Interviewer: The target is an HTH deoR-type domain-containing protein from bacteria: MRRADRLFQIVQILRHRRLTTAAQLAERLAVSQRTIYRDIQDLCLSGIPIEGEAGVGYLLRQEVNVPPLMFNEVELEAIQVGIRMVQTWGGKALGQAAAQALIKVEAVLPNRLKDMQSLMFSPDFYLDDAEFQFLDPLRIAARERRYCQICYRDAKEDVTERRLRPLAIYFWRGTWTLLGWCELRGDFRSFRADRIVSLECESEQFAHTPGQELADFVARMDEASREYEKAPKAD

The starting minibinder is: MTYEEKVRALEDLYDNSDNIALEELDKRRKKVFEKIEVLLQRIGPGEYLVYAKDSDEPFLYLDDFGGFEPLFDN

Here is the predicted structure of the unmutated complex.
């Protein structure tokens, strides 16, 4: 087998398996383990994202890959303005990711567009960074389905402590709002992120639980709204 | 009530709905909907067009997650 064909086969084997040792690769490809170690080194130097160590095994790291996209000029401006808004309102980690995304977008712009600047700005001059301090950990906890403990001060200045399943975070009139399932009350509750006094994200994850999911909240709101549904006109 | 006044009543409802039980939110929604005399048309999960009871044209788009778009000129 030619070396190029062997390198290709290594990548295909790792793509379809989680963890594969050099001995397993050597047996399958009918070469020595020394040859596999050299081939893995060559693939890594070529930029193939292989993780692992000799004697333990190898796997192919899966990156997020977005297919090529085509944008018109107004779409590119919308992306730029949206990124500026995330840098202002999105908290530290998401804002830094937005800055990196902007660099990538600007690097691929046609030269005639590189001198374009949107006249739409998102200033942060009056914002207190402390108001967004919990946005990143809440976003991550919701994505990873982790329980959160919060100390919350509501609009009446009442302070409460809650253990929550964070389900969604939404932006409303300059503020972020958390929707969660409150463990102590056994019901859905919303909390403004800027009113959270303290947050502790747990290592414990919550399972998918019928009746306690985001879709269940939507269904309950839909049912509650049926009394006010506009009737079709009848002749 | 004007459409602007109806929209403000709905804004006030949702601006003050943090940290309340869903049953309490439902009660407050019903009270406000009756006071401002509106009906809803569901156009998807958690998405609604809002009508004044005497109109066949919607004046507001509303969703459960902060979508709030007036549909009338001012």
């Amino acid at each position: 087998m030619r070396r190029a064909d062997r390198l290709f086969q290594i990548v295909q084997i790792l793509r379809h398996r989680r963890l594969t040792t050099a001995a397993q690769l050597a047996e399958r490809l009918a070469v020595s383990q020394r040859t596999i170690y050299r081939d893995i080194q060559d693939l890594c130097l070529s930029g193939i994202p292989i993780e692992g160590e000799a004697g333990v095994g190898y796997l192919l790291r899966q990156e997020v890959n977005v297919p090529p996209l085509m944008f018109n000029e107004v779409e590119l401006e919308a992306i730029q303005v949206g990124i500026r808004m995330v840098q202002t309102w999105g908290g530290k980690a998401l804002g830094q990711a937005a800055a990196q995304a902007l660099i990538k977008v600007e690097a691929v712009l046609p030269n005639r567009l590189k001198d374009m600047q949107s006249l739409m700005f998102s200033p942060d001059f009056y914002l207190d960074d402390a108001e967004f301090q919990f946005l990143d950990p809440l976003r991550i906890a919701a994505r990873e389905r982790r329980y959160c403990q919060i100390c919350y001060r509501d609009a009446k200045e009442d302070v409460t402590e809650r253990r929550l399943r964070p389900l969604a975070i939404y932006f409303w009139r300059g503020t972020w709002t958390l929707l969660g399932w409150c463990e102590l009350r056994g019901d859905f509750r919303s909390f403004r992120a800027d009113r959270i006094v303290s947050l502790e994200c747990e290592s414990e994850q919550f399972a998918h639980t019928p009746g306690q999911e985001l879709a269940d909240f939507v269904a309950r709101m839909d049912e509650a709204s049926r009394e006010y549904e506009k009737a079709p006109k009848a002749d | 009530m004007t459409y602007e006044e109806k929209v403000r009543a709905l804004e006030d409802l949702y601006d003050n709905s943090d940290n309340i039980a869903l049953e309490e939110l439902d009660k407050r929604r019903k009270k406000v909907f009756e006071k401002i005399e509106v009906l809803l048309q569901r156009i998807g999960p958690g998405e609604y067009l809002v009508y004044a009871k005497d109109s066949d044209e919607p004046f507001l788009y509303l969703d459960d997650f902060g979508g709030f778009e007036p549909l009338f000129d001012n």

Designer: Every structure and binding outcome here is a model's best guess, computed rather than measured.

Interviewer: The first variant puts p.Ala21Ser and p.Phe68Met into the binder. Its loop residue Ala21 grazes target Asp187, Phe188 and Arg189, and Phe68, in strand 4, rests on target Trp172. Is it predicted to improve on the start?

Designer: No, it is roughly equal, so the start remains the parent, the design we build on. Ser21 grazes the same residues, while Met68 has no steady contact, suggesting that the ring is dispensable.

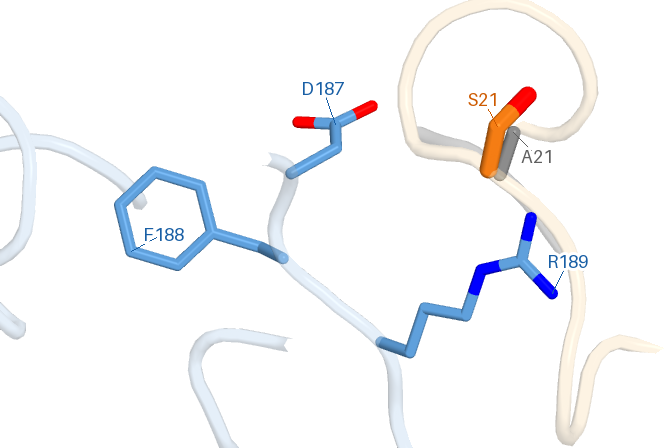
Binder p.Ala21Ser by target Asp187, Phe188 and Arg189, with the old side chain gray, the new orange and the target blue. Throughout, dashed lines are the polar contacts of just the one model drawn; the description keeps to bonds found in a majority of the models.

Interviewer: Binder Glu34, in helix 2, hydrogen-bonds to target Tyr228 near the like-charged Glu227. Leu40, in strand 1, pairs its backbone with target Tyr228 and Lys230. What is expected of p.Glu34Ile with p.Leu40Ile?

Designer: Binding is likely much impaired, and the model finds no convincing placement. Isoleucine branches close to the backbone and may disturb that pairing, but either mutation could be responsible.

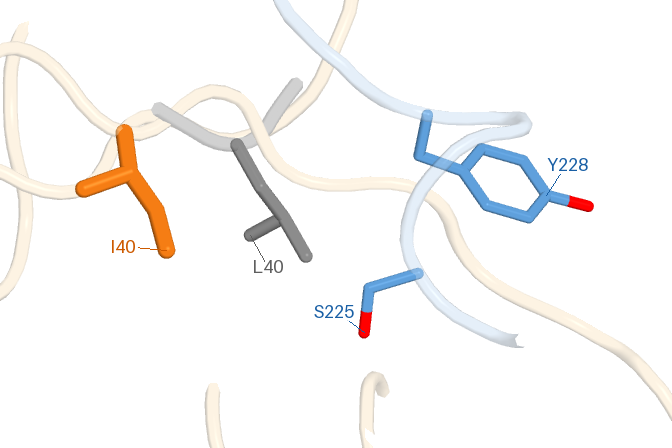
Binder p.Leu40Ile overlaid on the parent's pose, with target Ser225 and Tyr228.

Interviewer: Now p.Leu40Ile comes with p.Ile20Val, at a loop residue whose backbone bonds to target Arg189. Gain, loss or no change?

Designer: A large predicted loss, again without a reliable complex. The shared mutation casts suspicion on position 40, though it isn't tested alone.

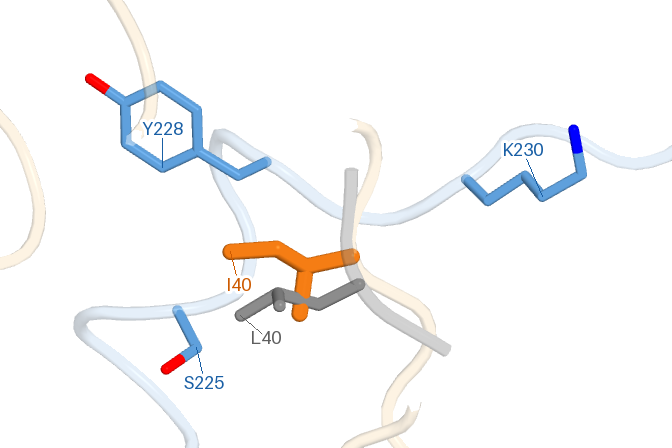
Binder p.Leu40Ile overlaid on the parent's pose, with target Ser225, Tyr228 and Lys230.

Interviewer: Binder Asp26, in helix 2, only brushes target Met221 and Ala224. Is p.Asp26Ile with p.Ala21Ser an improvement?

Designer: Yes, a predicted improvement, and both mutations enter the parent. Ile26 settles against those two residues, while Ser21 still makes only glancing contact. A hydrophobic side chain plausibly suits this nonpolar patch better than a carboxylate, although the serine may contribute.

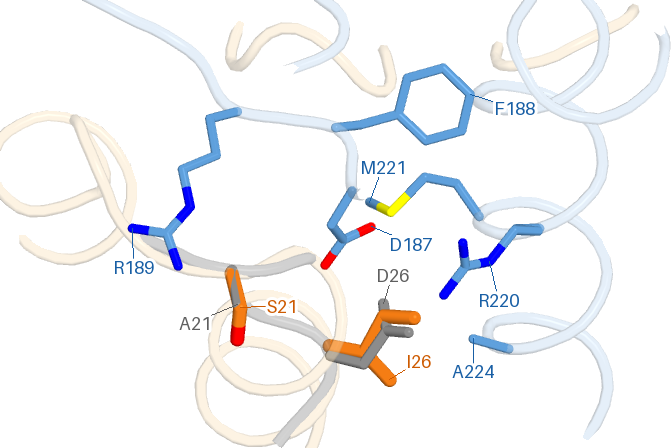
Binder p.Asp26Ile and p.Ala21Ser, with target Asp187, Phe188, Arg189, Met221 and Ala224.

Interviewer: In the binder's loop, Asn19 lies against target Tyr152 and Phe191, hydrogen-bonds to Arg162 and Arg189, and pairs backbones with Ser190. Binder Gly67, in strand 4, skims target Trp172. What is the outlook for p.Asn19Val with p.Gly67Phe?

Designer: Likely weaker than the parent. Phe67 reaches target Tyr170, Phe171 and Trp172, but Val19 gives up the side-chain hydrogen bonds, the Phe191 contact and the Ser190 pairing. Valine may seat the loop poorly, outweighing the added aromatic packing.

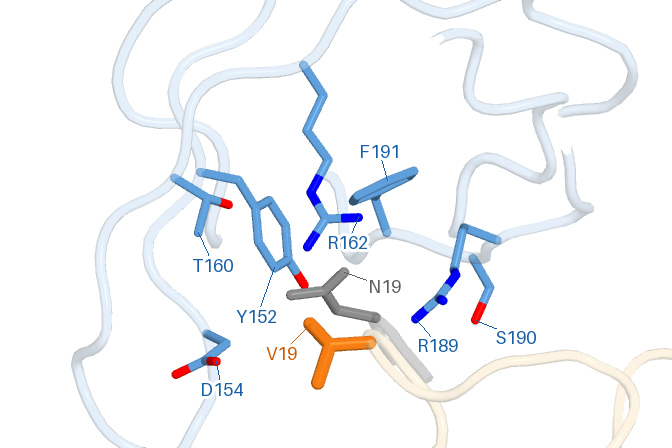
Binder p.Asn19Val, with target Tyr152, Arg162, Arg189, Ser190 and Phe191.

Interviewer: In this parent, Leu40 also leans on target Tyr228, and the binder's loop residue Asp56 forms a salt bridge with target Lys230. Gain, loss or no change from p.Leu40Gly with p.Asp56Ser?

Designer: A large computed loss, with no dependable pose. Glycine may loosen the paired strand, and serine removes a charge that suits the lysine.

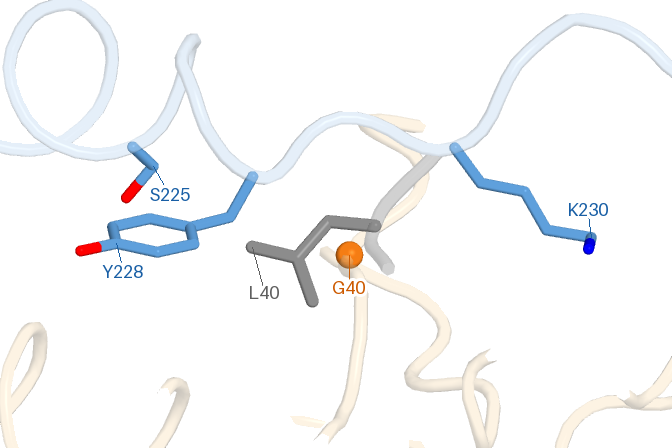
Binder p.Leu40Gly, with target Ser225, Tyr228 and Lys230.

Interviewer: The binder's loop residue Ser17 lightly meets target Ser190, and Phe33, in helix 2, presses on target Tyr228. Does p.Ser17Pro with p.Phe33Ala improve on the parent?

Designer: No, it is predicted to be a long step backward, and the binder's position becomes uncertain. Proline could distort the loop, while alanine takes a packing partner away from Tyr228. Their effects can't be separated.

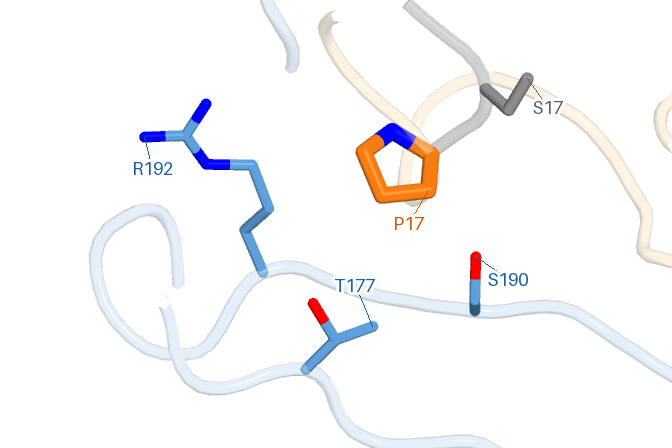
Binder p.Ser17Pro overlaid on the parent's pose, with target Thr177, Ser190 and Arg192.

Interviewer: Binder Tyr61, in strand 3, has no lasting target contact, and Phe68 now lies against target Arg173. What is expected of p.Tyr61Trp with p.Phe68Trp?

Designer: Likely comparable binding, so the parent stays. Trp61 remains out of contact. Trp68 keeps the packing and adds a backbone hydrogen bond to Arg173, but binder Asp15 loses its salt bridge to that arginine, perhaps an even trade.

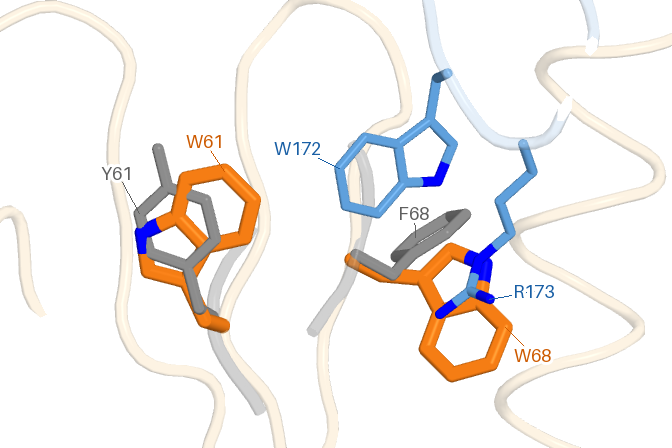
Binder p.Phe68Trp and p.Tyr61Trp, with target Trp172 and Arg173.

Interviewer: Take p.Leu40Glu and p.Phe68Leu, replacing residues that touch target Tyr228 and Arg173, respectively. Gain, loss or no change?

Designer: A large predicted loss, leaving no trustworthy contacts to inspect. Position 68 tolerates other changes, so the likelier problem is a charge where leucine meets the tyrosine ring.

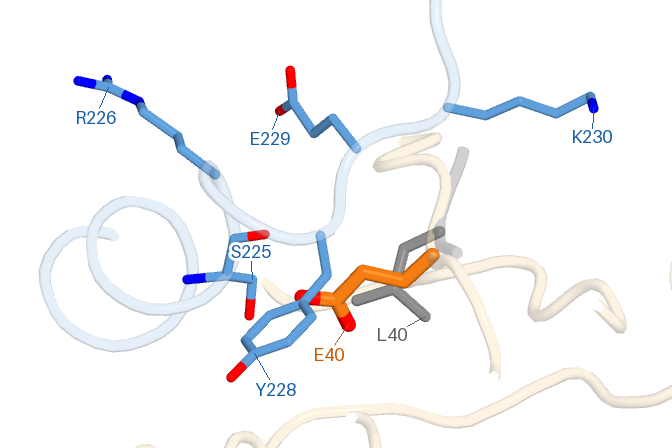
Binder p.Leu40Glu overlaid on the parent's pose, with target Ser225, Tyr228, Glu229 and Lys230.

Interviewer: Binder Phe33 and Leu40 both contact target Tyr228. Is p.Phe33Asp with p.Leu40Phe an improvement?

Designer: No, modelled binding is far worse, with no clear docking. Aspartate puts a charge in place of an aromatic surface, and phenylalanine may be too bulky for leucine's space.

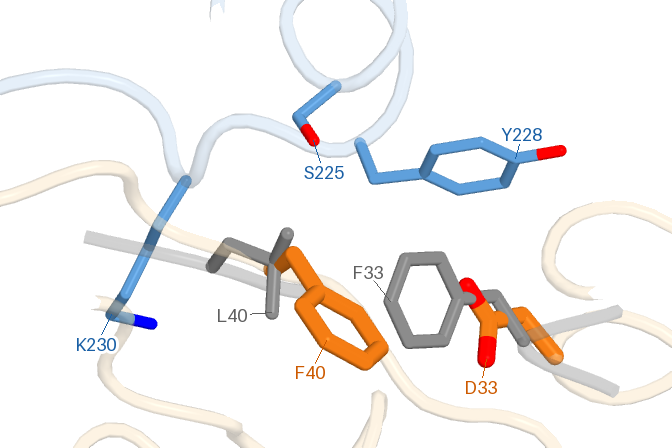
Binder p.Leu40Phe and p.Phe33Asp overlaid on the parent's pose, with target Ser225, Tyr228 and Lys230.

Interviewer: Return to binder Asn19, paired with target Ser190, and binder Asp56, bridged to target Lys230. How should p.Asn19Leu with p.Asp56Glu fare?

Designer: Predicted binding is comparable, and the parent is kept. Glu56 bridges to target Lys233 instead. Leu19 loses the side-chain hydrogen bonds but, unlike valine, keeps the Ser190 pairing and the contact with target Phe191. The loop's fit may therefore matter more than asparagine's amide.

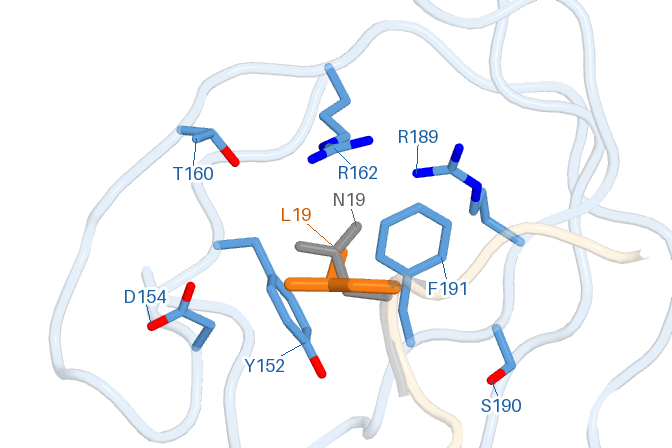
Binder p.Asn19Leu, with target Tyr152, Asp154, Arg189, Ser190 and Phe191.

Interviewer: Binder Lys30, in helix 2, forms a salt bridge with target Glu227 and lies along Tyr228. Binder Tyr48, in strand 2, hydrogen-bonds to target Asp222 and touches Ser225. Gain, loss or no change from p.Lys30Tyr with p.Tyr48Arg?

Designer: A large expected loss, and no credible complex emerges. Tyrosine can't replace the lysine's charge, and flexible arginine may substitute poorly for the ring at 48.

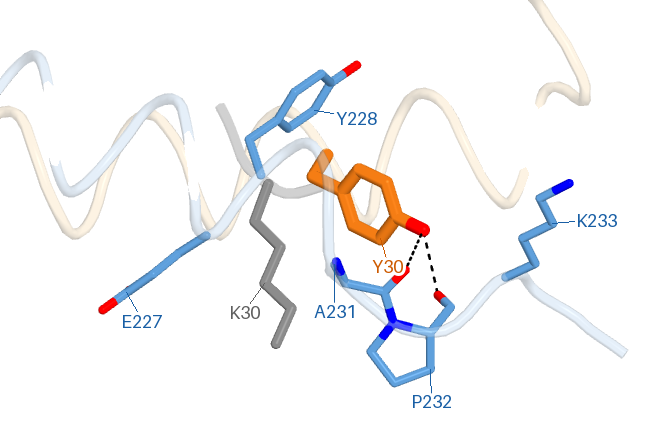
Binder p.Lys30Tyr, with target Glu227, Tyr228 and Lys233.

Interviewer: The binder's loop residue Asp18 hydrogen-bonds to target Tyr152 and forms a salt bridge with Arg195. Is p.Asp18Pro, with p.Phe68Met beside target Arg173, an improvement?

Designer: No, a predicted step backward. Pro18 meets target Tyr152 and Phe191 and bonds through its backbone to Arg162 and Arg189, but the salt bridge goes, as do binder Asn19's bonds to Arg189. Met68 hardly reaches the target. Proline may rearrange the loop unfavorably.

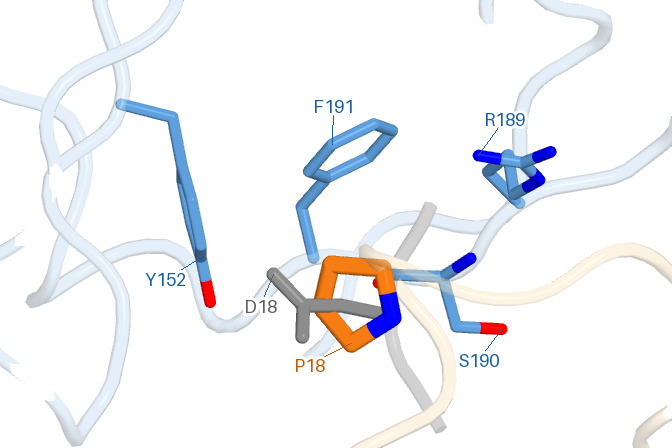
Binder p.Asp18Pro, with the parent overlaid on the variant's pose, beside target Tyr152, Arg189, Ser190 and Phe191.

Interviewer: Binder Leu25, in helix 2, sits against target Met221. What is expected of p.Leu25Phe, together with p.Phe68Trp at the Arg173 contact?

Designer: Likely impaired binding. Phe25 still meets Met221, Trp68 only skims target Trp172 and Arg173, and binder Leu22 loses its backbone bond to target Asp187. Since Trp68 is tolerated in another variant, the larger ring at 25 may be nudging the helix.

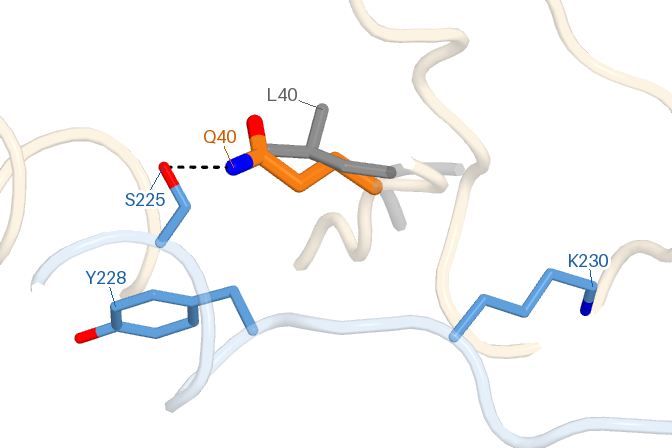
Binder p.Leu40Gln, with target Ser225, Tyr228 and Lys230.

Interviewer: Two variants precede that p.Leu25Phe pair in the series, on the same parent. One combines p.Ser21Asp, at the serine grazing target Asp187, with p.Leu40Gln, at the leucine against target Tyr228. Gain, loss or no change?

Designer: A large predicted loss, with no settled pose. Asp21 may be repelled by Asp187, but every variant replacing Leu40 fares this badly, suggesting that both its shape and its nonpolar character matter.

Interviewer: The other combines p.Ser21Trp with p.Phe65Trp. The binder's loop residue Phe65 nestles among target Tyr170, Leu214 and Phe217. Is that an improvement?

Designer: No, it is predicted to be far worse, and the model can't place it reliably. Tryptophan could overfill that hydrophobic site, crowd the loop at 21, or both.

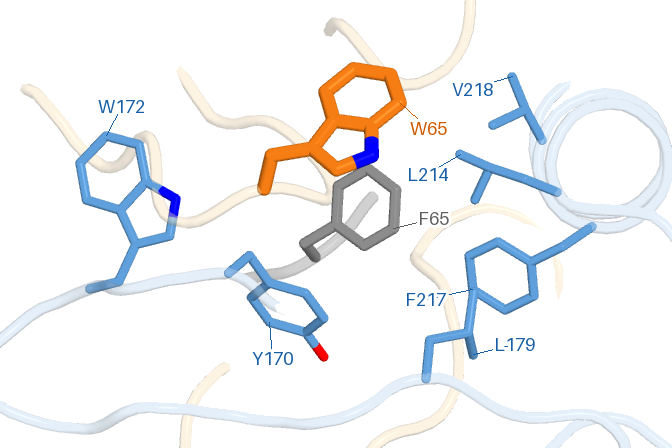
Binder p.Phe65Trp overlaid on the parent's pose, with target Tyr170, Leu179, Leu214 and Phe217.

Interviewer: So after those two and then p.Leu25Phe with p.Phe68Trp, what is carried forward?

Designer: Still only p.Ala21Ser and p.Asp26Ile.

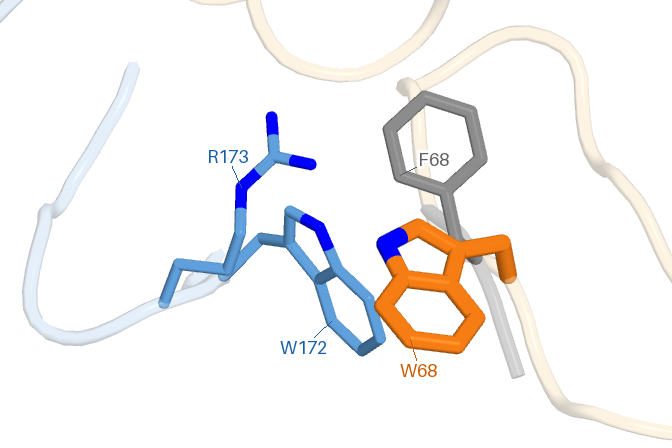
Binder p.Phe68Trp, with target Trp172 and Arg173.

Interviewer: Binder Ser21 brushes target Asp187, Phe188 and Arg189, and binder Phe68 rests on target Arg173. What is expected of p.Ser21Gly with p.Phe68Met?

Designer: Likely improved binding, and this becomes the parent. Met68 lies against target Trp172. Gly21 itself touches little, but its neighbor Leu22 gains a backbone pairing with target Phe188. Glycine's flexibility may permit that fit, though neither mutation is tested alone.

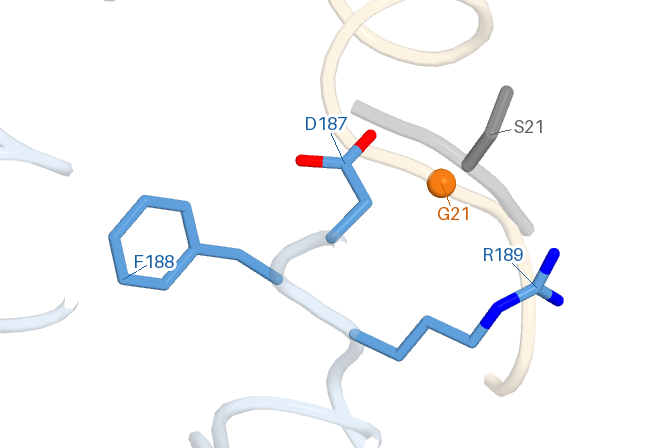
Binder p.Ser21Gly, with target Asp187, Phe188 and Arg189.

Interviewer: Binder Asp18 holds target Tyr152 and Arg195, while the binder's loop residue Asp64 touches target Met221 near the like-charged Asp222. Gain, loss or no change from p.Asp18Trp with p.Asp64Ala?

Designer: A predicted gain, and both are kept. Trp18 trades the polar bonds for broad packing across target Trp172, Thr177, Ser190, Phe191 and Arg192. Ala64 retains the Met221 contact without the charge. Extra buried surface and reduced repulsion could both contribute.

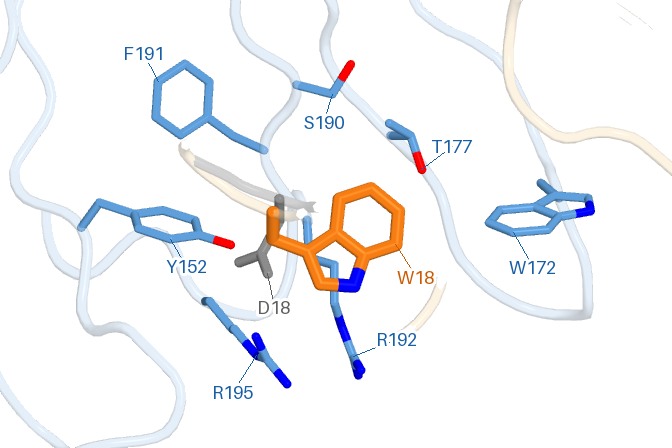
Binder p.Asp18Trp, with target Tyr152, Trp172, Thr177, Ser190, Phe191, Arg192 and Arg195.

Interviewer: Which design ranks best overall?

Designer: That one, with a confidently modelled interface and far better predicted binding than the start. It carries p.Asp18Trp, p.Ala21Gly, p.Asp26Ile, p.Asp64Ala and p.Phe68Met: MTYEEKVRALEDLYDNSWNIGLEELIKRRKKVFEKIEVLLQRIGPGEYLVYAKDSDEPFLYLDAFGGMEPLFDN

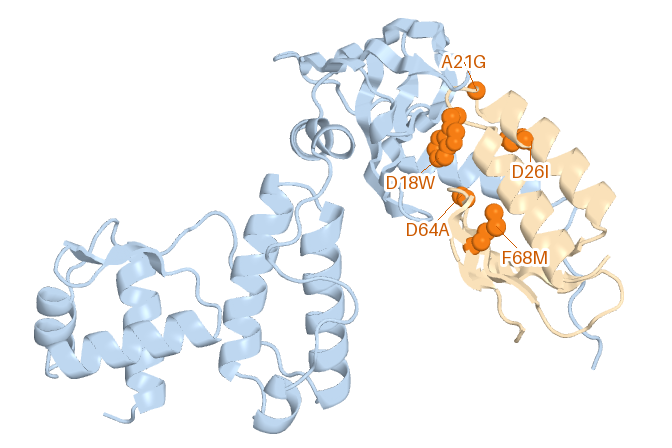
The final complex, with the target pale blue, the binder pale orange and side chains that differ from the start as orange spheres.

Interviewer: What does this target want from a binder?

Designer: The predictions favor backbone pairing in two regions. Binder Leu40 pairs with target Tyr228 and Lys230, while binder Lys30 and Phe33 flank that tyrosine. Binder Asn19 and Leu22 pair with target Ser190 and Phe188, in a loop that does best with a broad aromatic at 18 and glycine at 21, and tolerates leucine at 19.

Around these, they favor hydrophobic Ile26, Phe65 in its nonpolar site, and a small neutral residue at 64, with binder Arg42 and Tyr48 bonding to target Asp222. Position 68 seems permissive. They disfavor replacing Leu40, removing the ring at 33, proline at 17 or 18, valine at 19 and extra bulk at 25 or 65, though each warning rests on paired mutations.